Biochemist: The target is a DUF1878 family protein from Bacillales: MGEIEKRLKKIEYHQQLLLEMIQTQSFPAHRLIVKNDLSEEEVEEVFRLCEELSLQFEQQKEEGFVYFNPLLTQFINSLNHKLDPEETIHAFLGQEMYVPLMEILKKSLAIVKKQIKS

The starting nanobody, numbered sequentially along its chain, is: QVQLVESGGGMVQPGGSLRLSCAASGFLFDNYWMSWVRRAPGKGPEWVSTISSTGGIISYADSVKGRFTISRDNAKNTLYLQMNSLKPEDTALYYCARVKEPLPFGNFDHWGQGTQVTVSS

Predicted starting complex, target first:
């Protein structure tokens, strides 16, 4: 194992220890990012998606929509492939990121799961 | 367009109090963490306090803990900073800042022109 590889493993180990020192219940989105090895560019891409969908949600709500499964489908299809959609929704809610959107996505996911079982 | 307009600054004696307000428009205010940042004369920006989008998570710089209280009213799109027991060291231009996620303590993408707080005898 090369010197660079040994240093990377040490940095990764120290990062894990630092994550345990932080109250992870308070910053679940940070944990999600680190655990799934997202780069800053990938994180910015996820946030652009959430900002766009948040704007669409508010527009659709103003127009009288009460059913938002198409937003969930768009979220699932466009979310960075490293991230599980349900895990991401819960992590973002726990860190109060894009809360109105994440709440409706959570509800829509529950509806879809119920329909699949029927 | 994002607009943040601070108000409520002024001149006070040490030990005094001020309440700062920040009116937000042009974005989904209740989707964003918000912060207060200050710039003392001749110095760079110093983070003061951050509040999560619903107010459930709040943090302060050590220099202001116990003296300053951050709050928000999402129905009015307004951020607040109650400043008590003011010290000459608190003299600065105070900015309302929108947090650029996910880094809530030092990464901001928009702020206003600021409101001046001067603490002197």
């Amino acid at each position: 194992m090369g010197e660079i590889e040994k240093r990377l493993k040490k940095i990764e180990y120290h990062q894990q220890l630092l994550l345990e020192m932080i109250q992870t219940q308070s910053f679940p989105a940070h944990r999600l990012i680190v655990k799934n090895d997202l780069s800053e560019e990938e994180v910015e891409e996820v946030f652009r998606l959430c900002e766009e969908l948040s704007l669409q949600f508010e527009q659709q709500k103003e127009e009288g929509f009460v059913y938002f499964n198409p937003l969930l489908t768009q979220f699932i299809n466009s979310l960075n492939h490293k991230l599980d959609p349900e895990e991401t929704i819960h992590a973002f809610l726990g860190q109060e990121m894009y809360v109105p959107l994440m709440e409706i996505l959570k509800k829509s996911l529950a509806i879809v799961k119920k329909q699949i079982k029927s | 367009q994002v607009q943040l307009v601070e108000s409520g600054g002024g001149m006070v004696q040490p030990g005094g109090s001020l309440r700062l307000s920040c009116a937000a428009s042009g974005f989904l205010f209740d989707n964003y963490w918000m912060s207060w940042v200050r710039r003392a004369p001749g110095k760079g920006p110093e983070w003061v306090s951050t509040i999560s989008s619903t107010g459930g998570i709040i943090s302060y710089a050590d220099s202001v803990k116990g003296r300053f209280t951050i709050s928000r009213d999402n129905a009015k799109n307004t951020l607040y900073l109650q400043m008590n027991s003011l010290k000459p060291e608190d003299t600065a231009l105070y900015y309302c800042a929108r947090v650029k996620e996910p880094l809530p303590f030092g990464n901001f993408d928009h702020w206003g022109q600021g409101t001046q707080v001067t603490v002197s005898s």

Structural biologist: Every structure and binding effect here comes from computational prediction, not laboratory measurement.

Biochemist: Is D30Q/S52T/S53A/G56H better, worse, or the same as the starting nanobody for binding?

Structural biologist: Worse, by prediction. The mutations remove a charge from the binder's CDR1 loop and reshape CDR2. Neither sequence is placed reliably on the target, so contacts cannot explain the loss. The start remains the parent sequence.

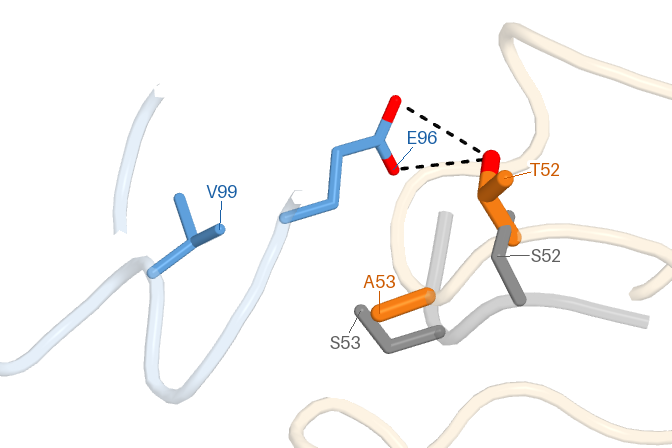
Binder mutations S52T/S53A near target E96 and V99, with old side chains gray, new ones orange and target residues blue. Dashes in these pictures mark polar contacts in a single prediction; a bond that most other predictions lack is treated as absent in the text.

Biochemist: Hypothetically, would Y32K/I57L make binding worse or better?

Structural biologist: Worse, in the model. CDR1 trades an aromatic ring for a positive charge, and CDR2 gets a differently branched side chain. There is still no dependable pose to interpret.

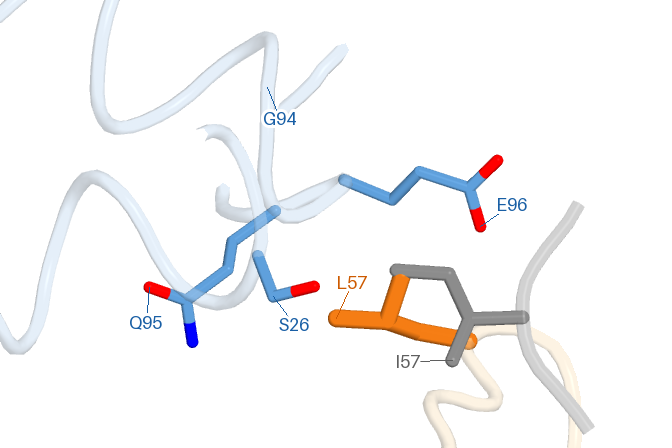
Binder I57L beside target G94, Q95 and E96.

Biochemist: Describe the binding consequence of D30G/S52G/T54A/F105T.

Structural biologist: Improvement, as predicted by the model. A definite pose emerges. In CDR2, A54 rests against target E96 and hydrogen-bonds to it through the backbone, with G52 just within reach. Binder G30 grazes target P100, and T105 in CDR3 grazes target Q16 and E20. Smaller side chains may let the loops approach, though no single mutation can be credited. This candidate becomes the parent sequence.

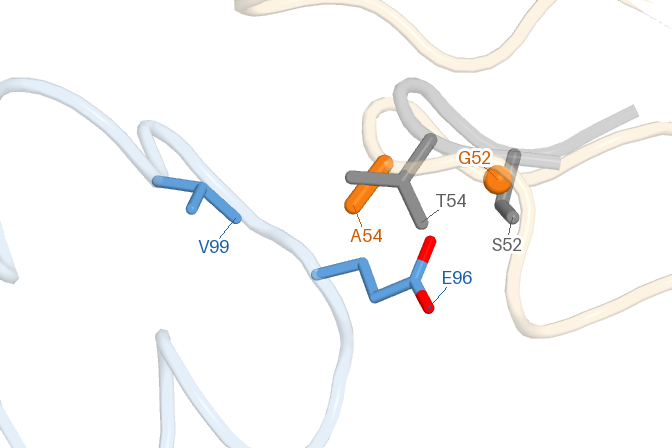
Binder S52G/T54A near target E96 and V99.

Biochemist: L28Y/A54I/G56H/L103A: good idea or bad idea for binding?

Structural biologist: Bad idea; predicted binding drops sharply, and the pose becomes uncertain. In the parent sequence, L28 lies against target S54, L55 and E58, L103 meets target H30, and the backbones of A54 and G56 bond to target E96. Added bulk could crowd that turn, while alanine shortens CDR3's reach.

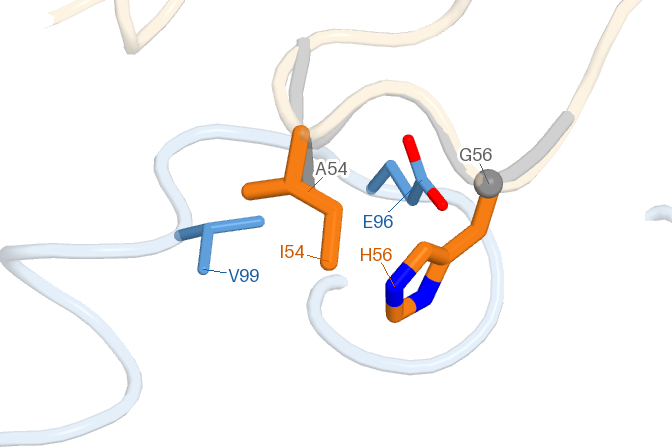
Binder A54I/G56H overlaid on the parent pose, near target E96 and V99.

Biochemist: Does W33Y favour binding or disfavour it?

Structural biologist: Disfavours it here, the prediction says. W33 in CDR1 leans on target Q95 and hydrogen-bonds to the backbone of Q95 and E96. With tyrosine the placement is unreliable; in this background, its hydroxyl may substitute poorly for tryptophan's ring NH.

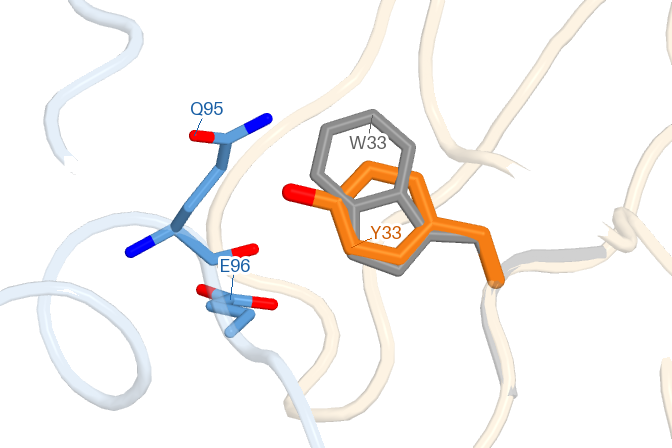
Binder W33Y overlaid on the parent pose, beside target Q95 and E96.

Biochemist: Does I57L alone bind less or more avidly than the parent sequence?

Structural biologist: Far less avidly, as modelled. Binder I57 fits against target Q95 and E96, with a backbone hydrogen bond to E96. Leucine gives no trustworthy pose. The two are similarly hydrophobic, so isoleucine's branching near the backbone probably matters.

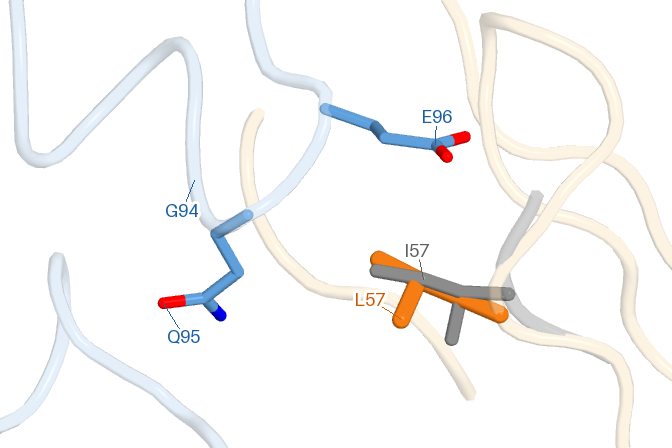
Binder I57L overlaid on the parent pose, with target G94, Q95 and E96.

Biochemist: Is W33L/I57K better, worse, or the same?

Structural biologist: Predicted to be far worse, with no settled placement. Both original side chains contact target Q95. Leucine cannot supply tryptophan's hydrogen bond, and flexible lysine may fit poorly despite the nearby negative charge of target E96.

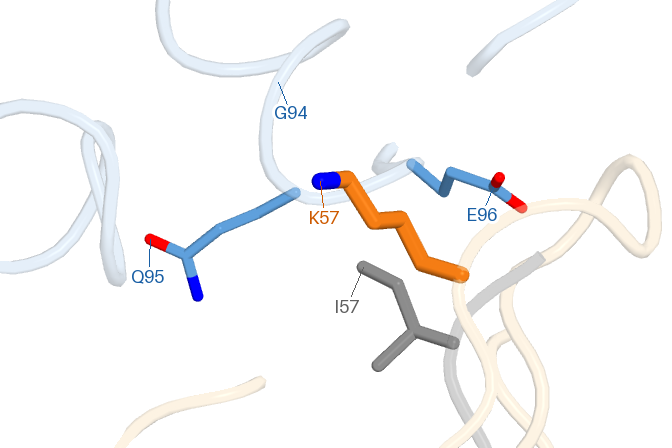
Binder I57K near target G94, Q95 and E96.

Biochemist: Would N31Q/L103D make binding worse or better?

Structural biologist: Much worse, computationally, and the pose is lost. Binder N31 hydrogen-bonds to target S54 and lies against Y98; glutamine may be too long there. Aspartate also puts a charge, costly to bury, where leucine meets target H30. Either could be responsible.

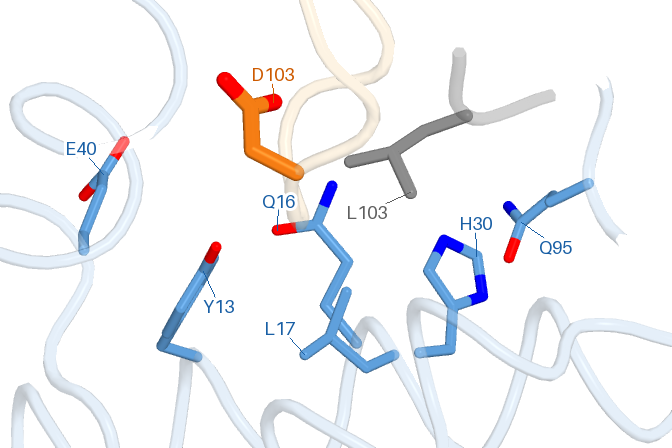
Binder L103D overlaid on the parent pose, with target residues including Q16, H30 and E40.

Biochemist: What is the consequence of G52V/P104H?

Structural biologist: Decline, and a steep one in the prediction. Binder G52 sits at the edge of target E96, where valine may not fit, and P104 contacts target F27. The candidate cannot be placed reliably, so the cause stays open.

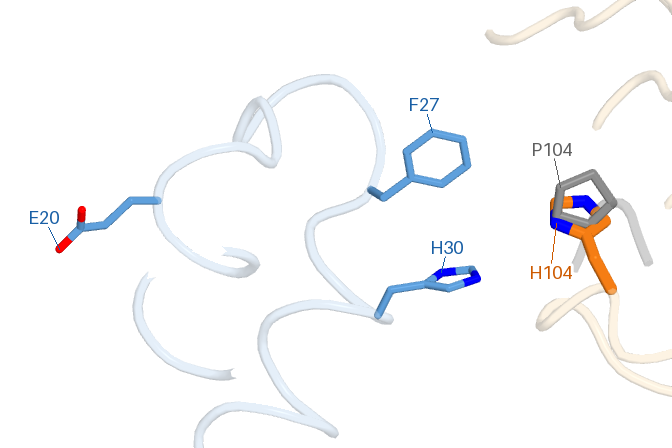
Binder P104H near target E20, F27 and H30.

Biochemist: L28I/S53A: good idea or bad?

Structural biologist: Neither, really. Predicted binding holds about steady. Binder I28 still covers target S54, L55 and E58. Binder A53 loses serine's hydrogen bond to the target E96 backbone, but nestles against that residue and keeps its own backbone bond. The hydroxyl looks dispensable. Neither mutation is kept.

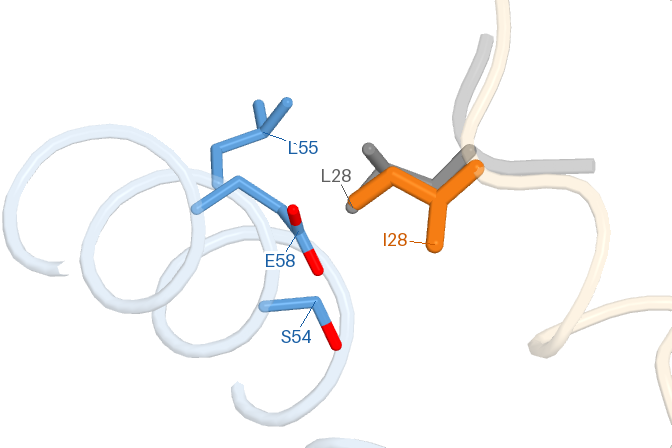
Binder L28I beside target S54, L55 and E58.

Biochemist: Does G56R/P104M favour binding or disfavour it?

Structural biologist: Neither, it seems from the model. Binder R56 keeps the backbone bond to target E96 and adds a salt bridge, while M104 lies against target E40, E44 and F47. Binder E101 gains a hydrogen bond to target Y98 and L103 reaches target A29 and V43, but P102 leaves target F47. The added contacts bring no clear gain, so the parent sequence stays.

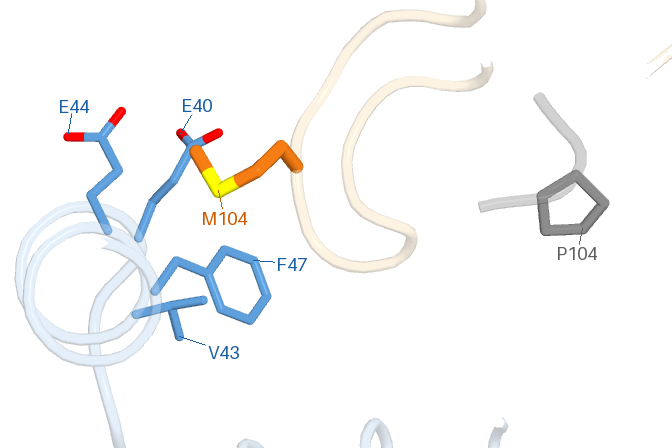
Binder P104M with target E40, V43, E44 and F47, the old binder overlaid on the new pose.

Biochemist: Does T105R bind less or more avidly?

Structural biologist: About equally avidly, by prediction. Threonine only brushes target Q16 and E20, and arginine finds no lasting partner, suggesting a peripheral position. Threonine stays.

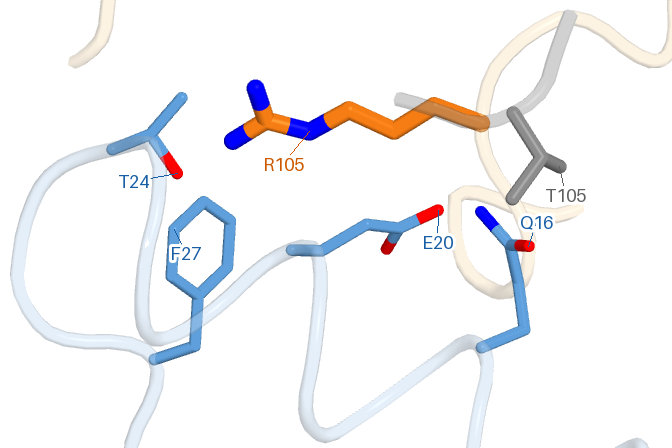
Binder T105R with target Q16, E20, T24 and F27.

Biochemist: Is L28F/I57L/P102A/L103A better, worse, or the same?

Structural biologist: Far worse in the model, with no credible pose. It includes I57L, already unfavourable alone, and enlarges the side chain facing target L55. It also trims binder P102, which contacts target F47 and M97, and L103, which contacts target H30. Their separate costs are unknown.

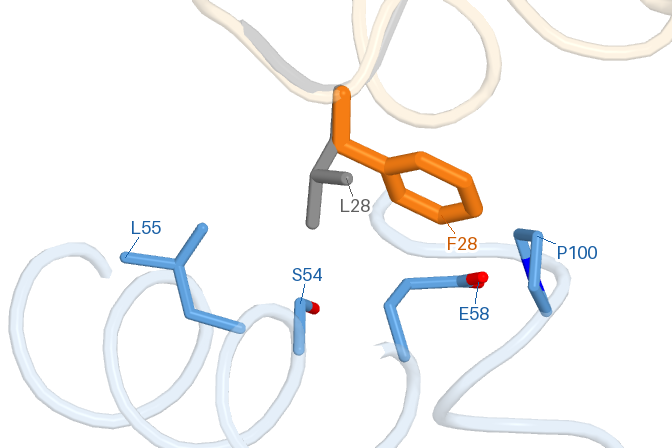
Binder L28F overlaid on the parent pose, near target S54, L55, E58 and P100.

Biochemist: Would P104N make binding worse or better?

Structural biologist: Far better, the prediction says. Asparagine gives up proline's contact with target F27 and has no stable partner itself, and binder P102 leaves target F47. However, neighbouring L103 gains contact with target A29 and a backbone hydrogen bond to target H30. Proline restricts the backbone, so asparagine may let CDR3 seat that leucine better. Removing proline may not suffice, since the histidine and methionine candidates, each with another mutation, show no gain. P104N joins the parent sequence.

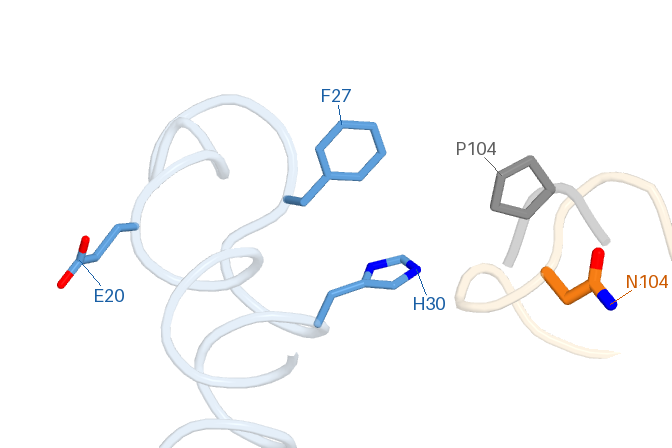
Binder P104N near target E20, F27 and H30.

Biochemist: Give me a verdict on the effect of N31T/G52N/S53R/I57N.

Structural biologist: Decline, predicted to be large, with the placement now doubtful. The binder's N31 contacts with target S54 and Y98 are at risk, while the CDR2 turn around target E96 gains bulk and loses its hydrophobic isoleucine. Any of these could contribute.

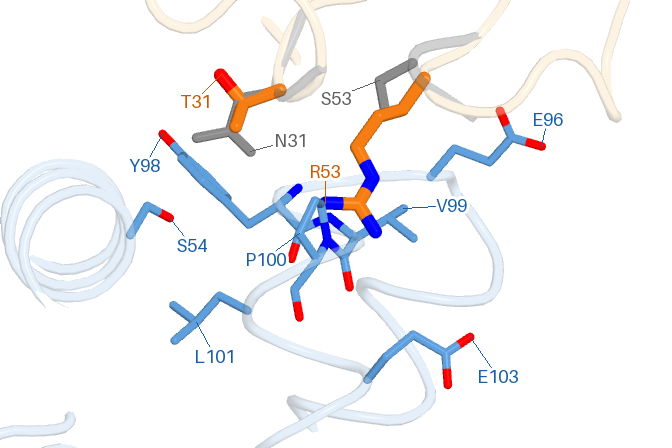
Binder N31T/S53R overlaid on the parent pose, with target residues including S54, E96 and Y98.

Biochemist: S53K/L103A: good idea or bad?

Structural biologist: Bad idea; computed binding falls steeply, leaving no clear pose. Binder L103 now sits among target A29, H30, I33 and F47, a largely hydrophobic patch that alanine probably cannot fill. Lysine might also disturb the turn at target E96.

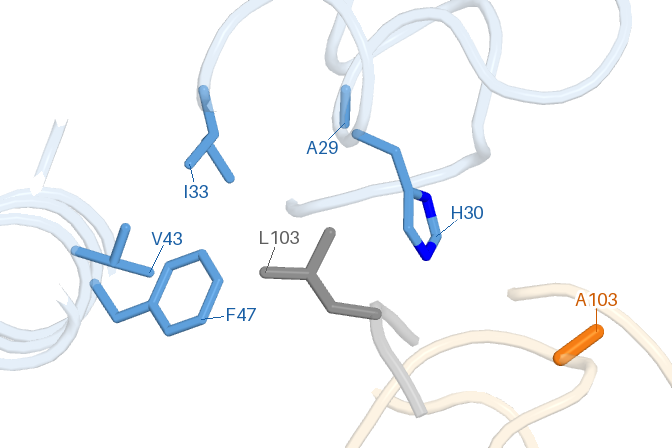
Binder L103A overlaid on the parent pose, with target A29, H30, I33, V43 and F47.

Biochemist: Does W33Y/E101S favour binding or disfavour it?

Structural biologist: Favours it, as modelled. Binder Y33 keeps a hydrogen bond to the target Q95 backbone and rests on E96, though tryptophan's bond to E96 is gone. Binder S101 only skims target F47, where glutamate presses against the ring, so removing a charge beside a hydrophobic surface may help. Since W33Y alone is unfavourable in the earlier background, serine may outweigh its cost, or S101 or N104 may change how tyrosine fits. Both mutations enter the parent sequence.

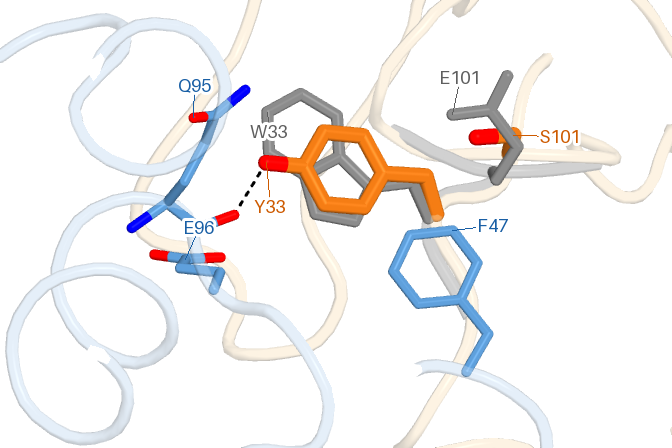
Binder W33Y/E101S with target F47, Q95 and E96.

Biochemist: Does Y32F/I57F/L103G/N104R bind less or more avidly?

Structural biologist: Much less avidly, by prediction, and without a dependable pose. Binder Y32 only grazes target E51, and N104 has no regular partner. Likelier causes are glycine removing leucine's contacts with target H30, I33, F47 and M97, and phenylalanine crowding target Q95 and E96.

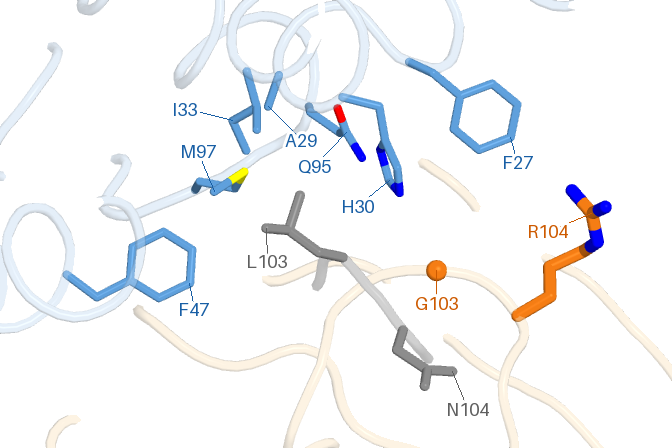
Binder L103G/N104R overlaid on the parent pose, with target residues including H30, I33, F47 and M97.

Biochemist: Is N104R alone better, worse, or the same?

Structural biologist: About the same, in the prediction. Arginine adds a salt bridge to target E40, perhaps offset by the cost of shedding water and ordering a long side chain. That points to the other mutations for the previous candidate's loss. Asparagine stays.

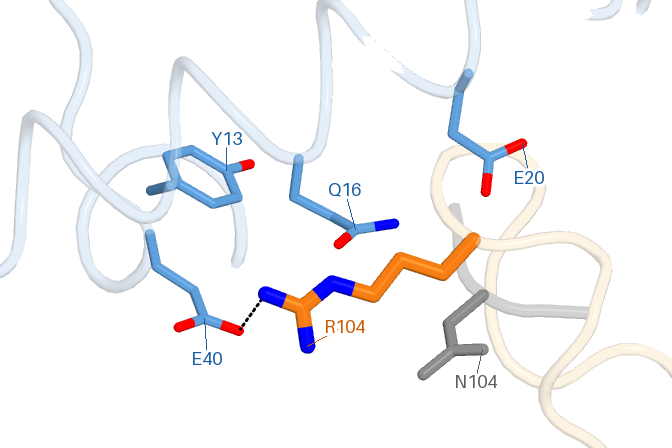
Binder N104R with target Y13, Q16, E20 and E40.

Biochemist: Which sequence comes out best overall?

Structural biologist: The one carrying D30G/W33Y/S52G/T54A/E101S/P104N/F105T. It is predicted to bind far better than the start, with moderate confidence in the interface: QVQLVESGGGMVQPGGSLRLSCAASGFLFGNYYMSWVRRAPGKGPEWVSTIGSAGGIISYADSVKGRFTISRDNAKNTLYLQMNSLKPEDTALYYCARVKSPLNTGNFDHWGQGTQVTVSS

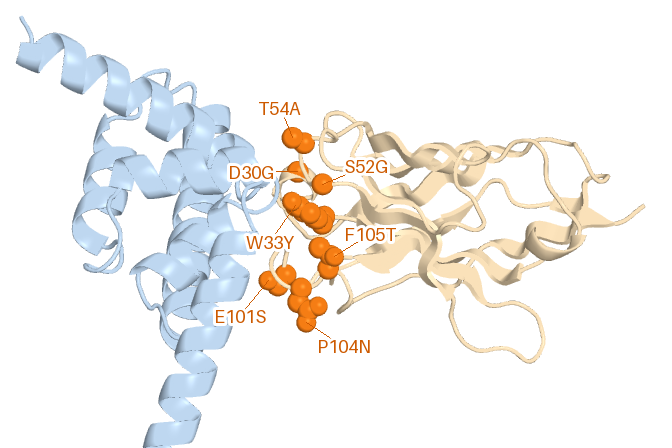
The whole final complex, with the target pale blue, the binder pale orange and side chains that differ from the start as orange spheres.

Biochemist: What does this target want from a binder?

Structural biologist: The predictions favour a CDR2 turn whose backbone, from binder positions 53 to 57, hydrogen-bonds to target E96, with small residues at 52 to 54 and isoleucine at 57. In CDR1, they favour leucine or isoleucine at 28 against the target helix around L55, asparagine at 31 for target S54 and Y98, and a hydrogen-bonding aromatic at 33 for the target Q95 backbone.

In CDR3, they favour P102 against target M97 and L103 among target H30, I33, F47 and M97, supported by asparagine at 104. Serine at 101 is favoured together with Y33.

The changes to avoid are replacing binder I57, even with leucine, and probably shrinking or charging L103 or crowding positions 52 to 54, though those appear only in combinations. Candidates adding salt bridges from binder positions 56 or 104 are tolerated but show no predicted gain.